# Side-chain swaps in a minibinder for an ASCH domain-containing protein

The target is an ASCH domain-containing protein from the Patescibacteria group.

Target sequence: MKTIKFREYLVPLVLSGEKDCTWRLFDDKDIQVGDNVLLLNWNTKEQFGSALIVSVKEKMLKELQDSDFEGHEKFESTEKMYEEYRKYYGDKVAPESVVKIIRFTLQS

Starting binder sequence: GKEPTKENLKLIRKIAEEIVKSKELKKFYEDPFFQIFVRQIKRKAEEGNFKYFLKNFEALILFLKERDEKGELKELIKLYEKAYKELAQ

Predicted starting complex, target first:
Amino acid sequence: MKTIKFREYLVPLVLSGEKDCTWRLFDDKDIQVGDNVLLLNWNTKEQFGSALIVSVKEKMLKELQDSDFEGHEKFESTEKMYEEYRKYYGDKVAPESVVKIIRFTLQS
Amino acid sequence: GKEPTKENLKLIRKIAEEIVKSKELKKFYEDPFFQIFVRQIKRKAEEGNFKYFLKNFEALILFLKERDEKGELKELIKLYEKAYKELAQ
């Protein structure tokens, strides 16, 4: 079963439905539309839910538009976005980096 | 479903104001996720959106617990957790 992990502090937003989009820069899971996925707490490793994947799009970070932030945390600036992603992916994060924009519907 | 009381709506605005003014949280002011959570907490409190206020407040509490590596915010976090539990009951 494919999985998507979220930092613990994002779990309340996913469960509320306020967060229904996640971005993955170096996705090795091959998430596709129609997939049923387990939602895991990254910190505890525990499943907190499941979801149906309803959209998968790929763009370079420099190509992101305001609509790509619907259901996703909105950083104060592009620089803050790069700062956050470099914590996870290192200095290779660049405007040309491809992001997979994954939209999902929480299943009960 | 459940409608918040007038008192709860006043309380969430008060909590939002305290978070915005907190000198104890100053070290997080430039953190990208801190900025997101505080902005949402302030906005949801102003809108009277009780449900989403609580979810963003919970997110902030969890964020602080993860990022307060030296334990400097233990008492503030306990205060926030108590406020969250009282509001969520």
């Amino acid at each position: 079963m494919k999985t998507i992990k979220f930092r613990e502090y994002l779990v309340p937003l996913v469960l509320s439905g306020e967060k229904d989009c996640t971005w993955r820069l170096f996705d090795d899971k091959d998430i596709q539309v129609g997939d049923n996925v387990l939602l895991l707490n990254w910190n505890t490793k525990e499943q907190f839910g499941s979801a149906l994947i309803v959209s998968v799009k790929e763009k370079m970070l420099k190509e992101l538009q305001d609509s790509d932030f619907e259901g996703h945390e909105k950083f104060e600036s592009t620089e803050k976005m790069y700062e956050e992603y470099r914590k996870y992916y290192g200095d290779k994060v660049a405007p040309e980096s491809v992001v997979k924009i994954i939209r999902f519907t929480l299943q009960s | 479903g459940k409608e918040p009381t007038k008192e709860n709506l006043k309380l969430i605005r008060k909590i939002a104001e305290e978070i915005v003014k907190s000198k104890e949280l100053k070290k997080f002011y430039e953190d990208p996720f801190f900025q997101i959570f505080v902005r949402q907490i302030k906005r949801k409190a102003e809108e009277g959106n009780f449900k989403y206020f609580l979810k963003n407040f919970e997110a902030l509490i969890l964020f602080l617990k993860e990022r307060d590596e030296k334990g400097e915010l233990k008492e503030l976090i306990k205060l926030y957790e108590k406020a969250y539990k009282e509001l969520a009951q």

All structures and binding outcomes here are computed predictions, not measurements.

## Design 1: E66W

Problem: Is the E66W version predicted to bind better than the starting binder?

Solution: No, it ranks far worse, so the start remains the running best. On binder helix 4, E66 forms a salt bridge with target R7, hydrogen-bonds to target N43 and rests against target Y9. With tryptophan, the binder cannot be placed reliably, perhaps because a bulky, neutral ring cannot replace those polar links.

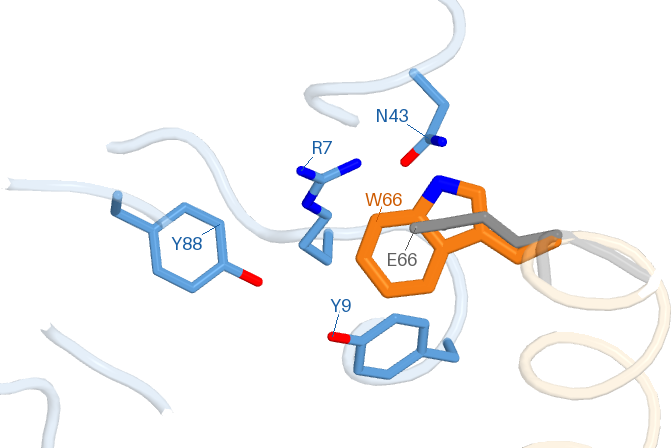
E66W laid onto the earlier pose, with the old side chain gray, the new one orange and target R7, Y9, N43 and Y88 blue. The close-ups each come from a single predicted structure, whose polar contacts are dashed; the text follows the consensus of the predictions, so the two can differ.

## Design 2: F33Y

Problem: True or false: F33Y changes predicted binding very little.

Solution: False; predicted binding improves greatly, making this the running best. On binder helix 3, tyrosine keeps phenylalanine's packing against target Y9, L10, E73 and E84, adds F75 and hydrogen-bonds to E73. Its hydroxyl probably suits this site, where acidic groups border hydrophobic ones.

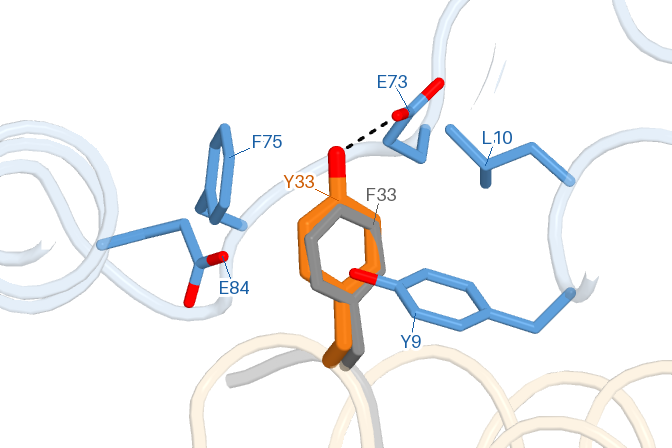
F33Y with target Y9, L10, E73, F75 and E84.

## Design 3: R67K

Problem: How does R67K alter modelled recognition of the target?

Solution: Recognition worsens, and arginine stays. In the running best, R67 on helix 4 hydrogen-bonds to target Y9 and Y88 and pairs with E84, despite the target's positive K87 nearby. Lysine loses these links and sits near target R7, another positive charge, while binder P32 loses contact with target E83. The lost bonds and possible repulsion may explain the drop.

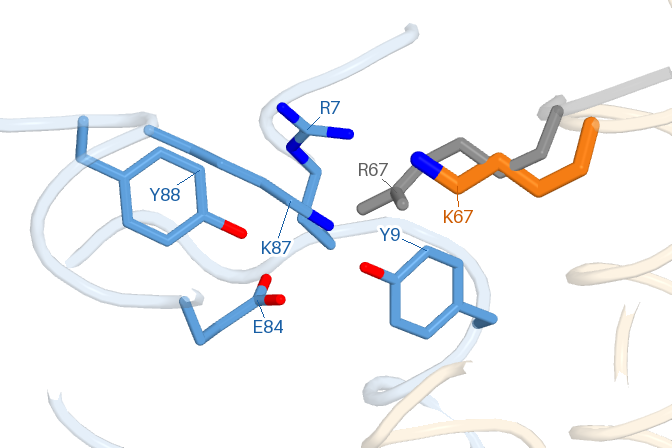
R67K with target R7, Y9, E84, K87 and Y88.

## Design 4: K55A

Problem: Is predicted binding preserved, improved or reduced following K55A?

Solution: Greatly improved, so K55A joins F33Y in the running best. On helix 4, lysine lies against target P12 and S16, whereas alanine only grazes these and L13. Elsewhere, binder Q40 gains a hydrogen bond to target E18, and binder K51 meets target S16, bonding to its backbone. Trimming the side chain may let these residues settle closer.

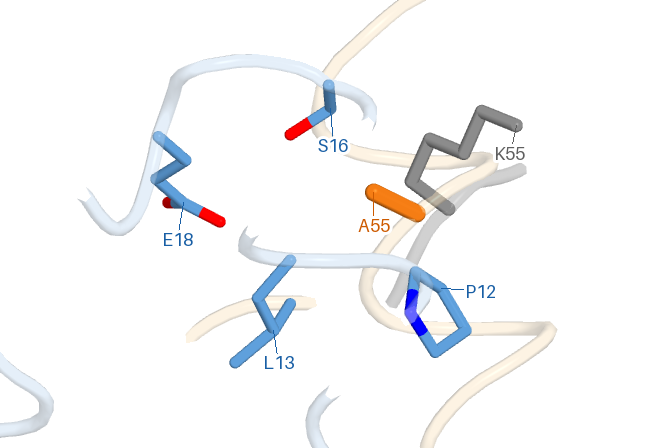
K55A with target P12, L13, S16 and E18.

## Design 5: Y33E

Problem: Up, down or flat: where does Y33E send predicted binding?

Solution: Down, so tyrosine stays. Glutamate hydrogen-bonds to target Y9 and still touches E84, but loses the ring's contacts with target L10, E73 and F75. It also brings negative charge near target E73 and E84. These costs apparently outweigh a new salt bridge between binder K44 and target E18.

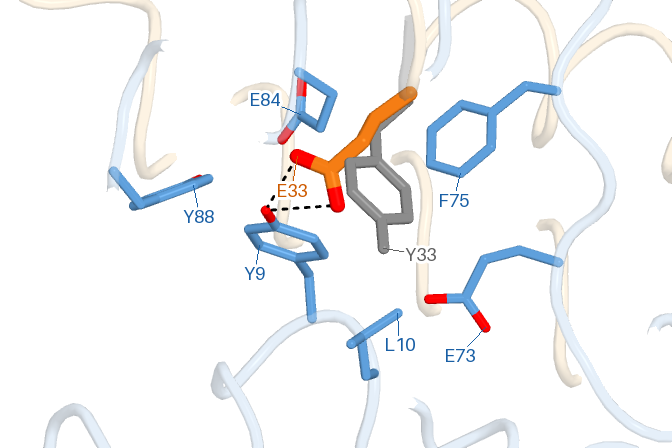
Y33E with target Y9, L10, E73, F75, E84 and Y88.

## Design 6: D31A

Problem: What is the computed effect of D31A on binding?

Solution: Neutral, and the swap is not kept. In the loop before binder helix 3, D31 pairs with target K87 but lies near the negative target E84. Alanine makes no lasting contact, so losing an attraction and a repulsion together may cancel out.

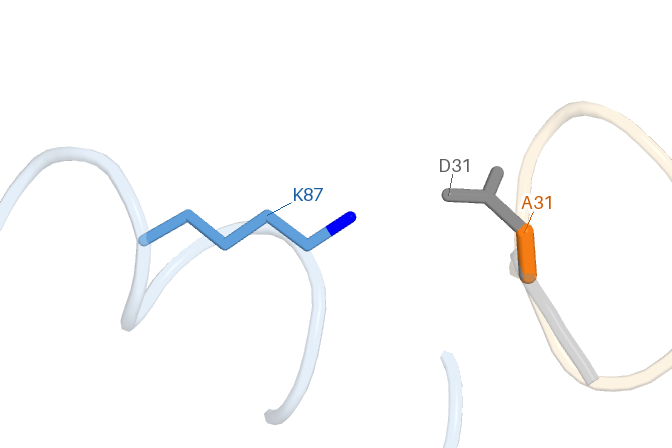
D31A with target K87.

## Design 7: F63W

Problem: Is the F63W version expected to bind better than the running best?

Solution: No, they are on par, and F63 stays. Either ring on helix 4 lies against target Y9. With tryptophan, binder Y33 and F37 lose contact with target L10, and Y33 also with target F75, at no evident net cost.

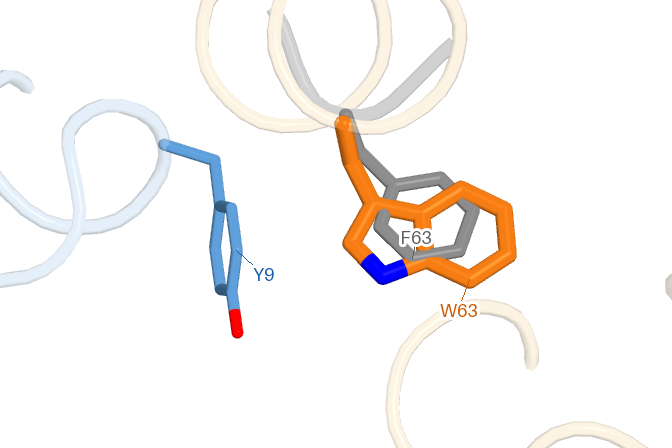
F63W with target Y9.

## Design 8: P32S

Problem: True or false: compared with the running best, P32S changes modelled binding very little.

Solution: True, so proline remains. At the start of binder helix 3, P32 nestles against target F75, K80, E83 and E84. Serine keeps the F75 contact and hydrogen-bonds to E84, which may offset the lost packing.

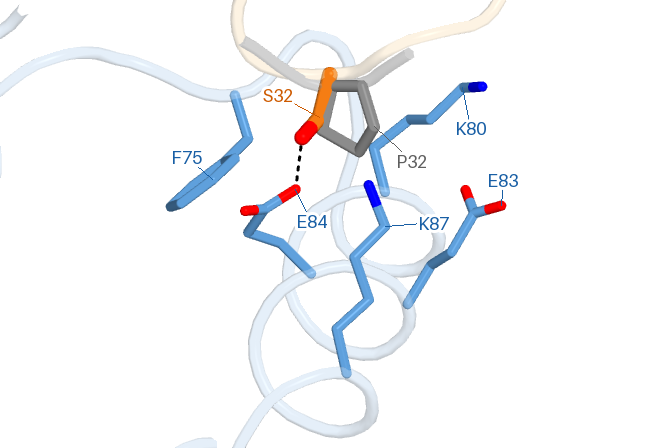
P32S with target F75, K80, E83, E84 and K87.

## Design 9: R67Y

Problem: How does R67Y alter predicted recognition of the target?

Solution: It is essentially unchanged, and R67 is retained. In the current running best, arginine hydrogen-bonds to target Y9 and sits near K87. Tyrosine leans on target Y9 and hydrogen-bonds to R7, while binder Q35 gains contact with target K80. Unlike lysine, it keeps hold of Y9 and brings no positive charge toward R7, which may be why it is tolerated.

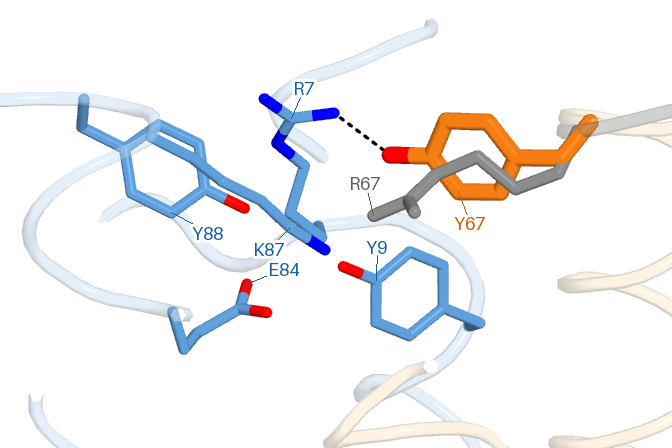
R67Y with target R7, Y9, E84, K87 and Y88.

## Design 10: A59M

Problem: Does A59M preserve, improve or reduce computed binding?

Solution: It reduces it sharply, so alanine stays. A59 on helix 4 sits against target L13, and the methionine variant yields no dependable binding arrangement. The likely reason is too little room for a longer side chain.

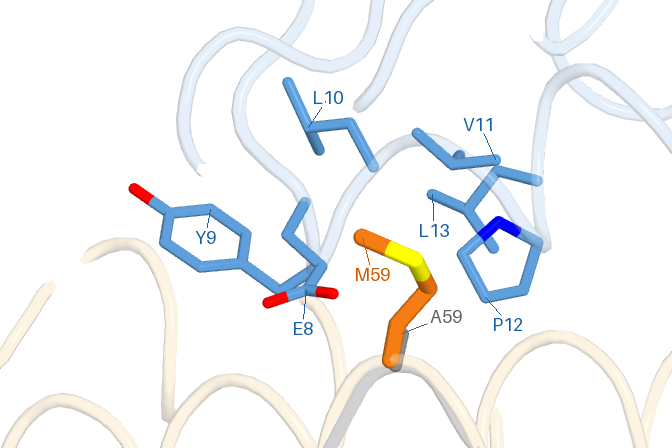
A59M laid onto the earlier pose, with target residues E8 through L13.

## Design 11: E30N

Problem: Is predicted binding up, down or flat with E30N?

Solution: Flat, and the running best stands. Binder loop residue E30 holds target K80 through a salt bridge and a backbone hydrogen bond. Asparagine keeps only the backbone bond, suggesting that the charge pair adds little.

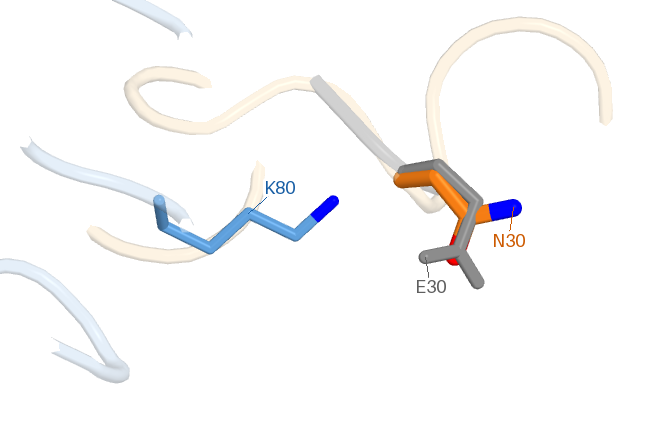
E30N with target K80.

## Design 12: E58L

Problem: What is the modelled effect of E58L on binding?

Solution: Neutral, so E58 remains. Glutamate and leucine both rest against target P12 from helix 4. The more hydrophobic side chain finds no additional partner, which may explain the tie.

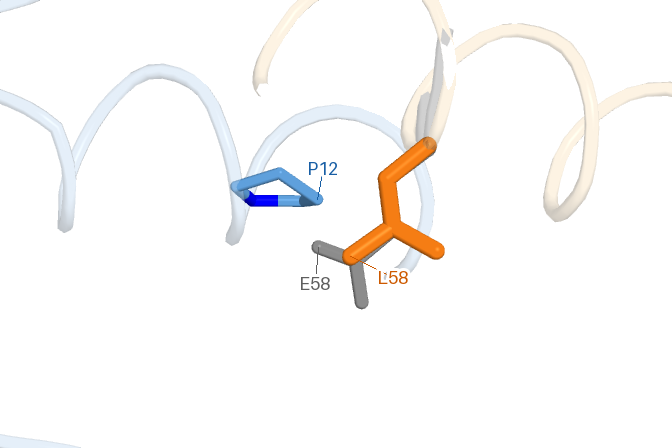
E58L with target P12.

## Design 13: L62Y

Problem: Is the L62Y version a better predicted binder than the running best?

Solution: No, they are level, and leucine stays. Both residues cover target E8, Y9 and P12 from helix 4. This position seems to have room for a ring, but the hydroxyl gains no hydrogen bond.

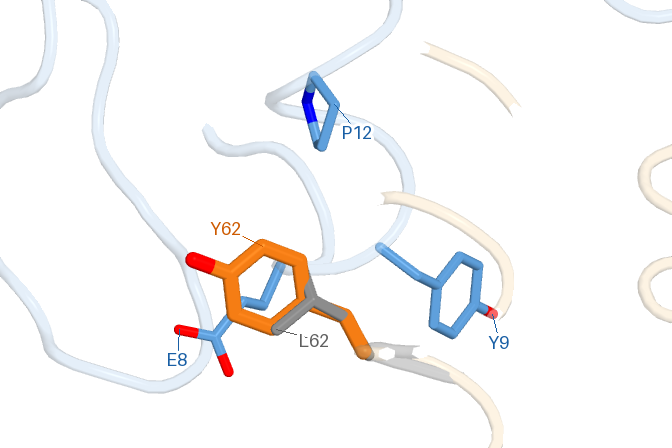
L62Y with target E8, Y9 and P12.

## Design 14: I36V

Problem: True or false: I36V makes little difference to computed binding.

Solution: True, and the swap is set aside. On helix 3, I36 touches target E73, K74 and F75. The shorter valine loses only K74, so that packing appears dispensable.

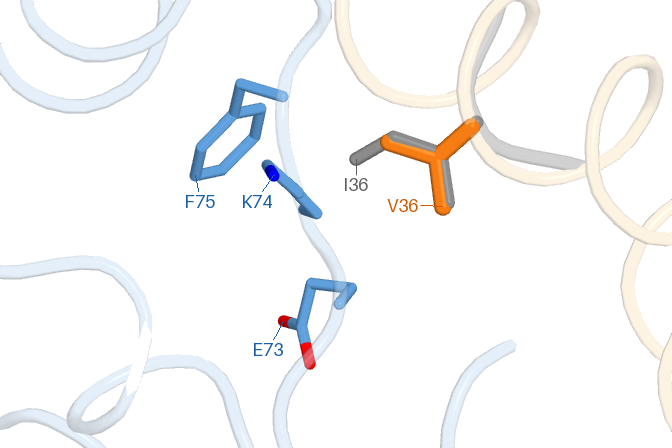
I36V with target E73, K74 and F75.

## Design 15: N8Q

Problem: What does N8Q do to modelled recognition of the target?

Solution: Recognition stays about the same, and N8 is retained. On binder helix 1, neither amide makes a persistent target contact. Binder Y52 picks up contact with target G17, without apparent benefit.

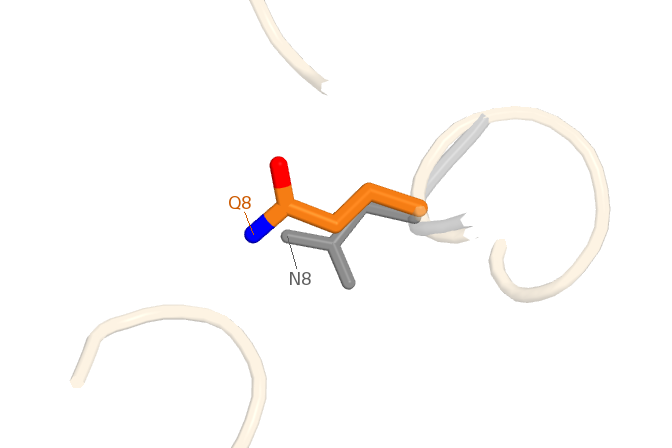
Close-up of N8Q on the binder.

## Design 16: P32R

Problem: Following P32R, is predicted binding preserved, improved or reduced?

Solution: Greatly reduced, so proline stays. Arginine touches target F75 and E84 but loses K80 and E83, and binder E30 loses both its links to target K80. Serine gives up the same packing harmlessly, so arginine's bulk or positive charge probably does the damage by disturbing the neighbouring loop.

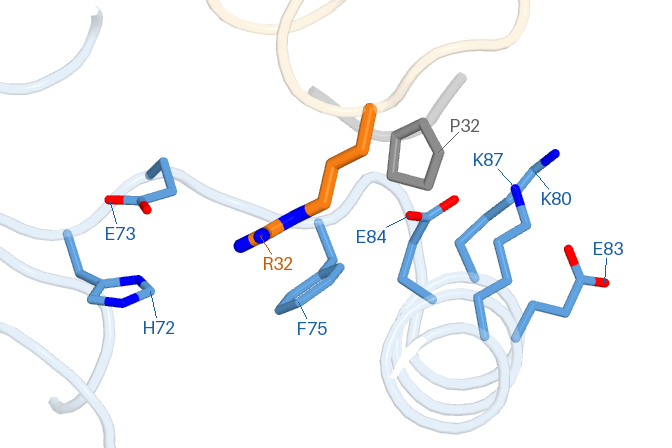
P32R with target F75, K80, E83, E84 and nearby residues.

## The overall best

Design 4, carrying F33Y and K55A, is the overall best. It ranks far above the start, and its interface is predicted with confidence.

Final binder sequence: GKEPTKENLKLIRKIAEEIVKSKELKKFYEDPYFQIFVRQIKRKAEEGNFKYFLANFEALILFLKERDEKGELKELIKLYEKAYKELAQ

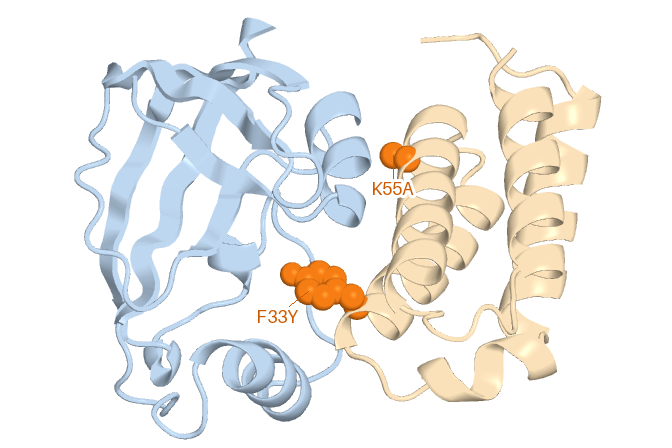
The whole final complex, with the target pale blue, the binder pale orange and the side chains changed by F33Y and K55A as orange spheres.

## What this target wants from a binder

The predictions favor an interface carried by binder helices 3 and 4. On helix 3, position 33 does best with tyrosine, whose ring meets target Y9, L10 and F75 while it hydrogen-bonds to E73. Position 32 suits a compact residue, either proline or serine.

On helix 4, the predictions favor alanine at 55 and 59, facing the target helix that bears P12, L13 and S16. They also favor glutamate at 66, beside target R7 and N43, and arginine or tyrosine at 67, reaching target Y9. The single swaps tried at binder positions 8, 30, 31, 36, 58, 62 and 63 are tolerated but bring no gain.

The choices to avoid, by these predictions, are arginine at 32, glutamate at 33, lysine at 55 or 67, methionine at 59 and tryptophan at 66.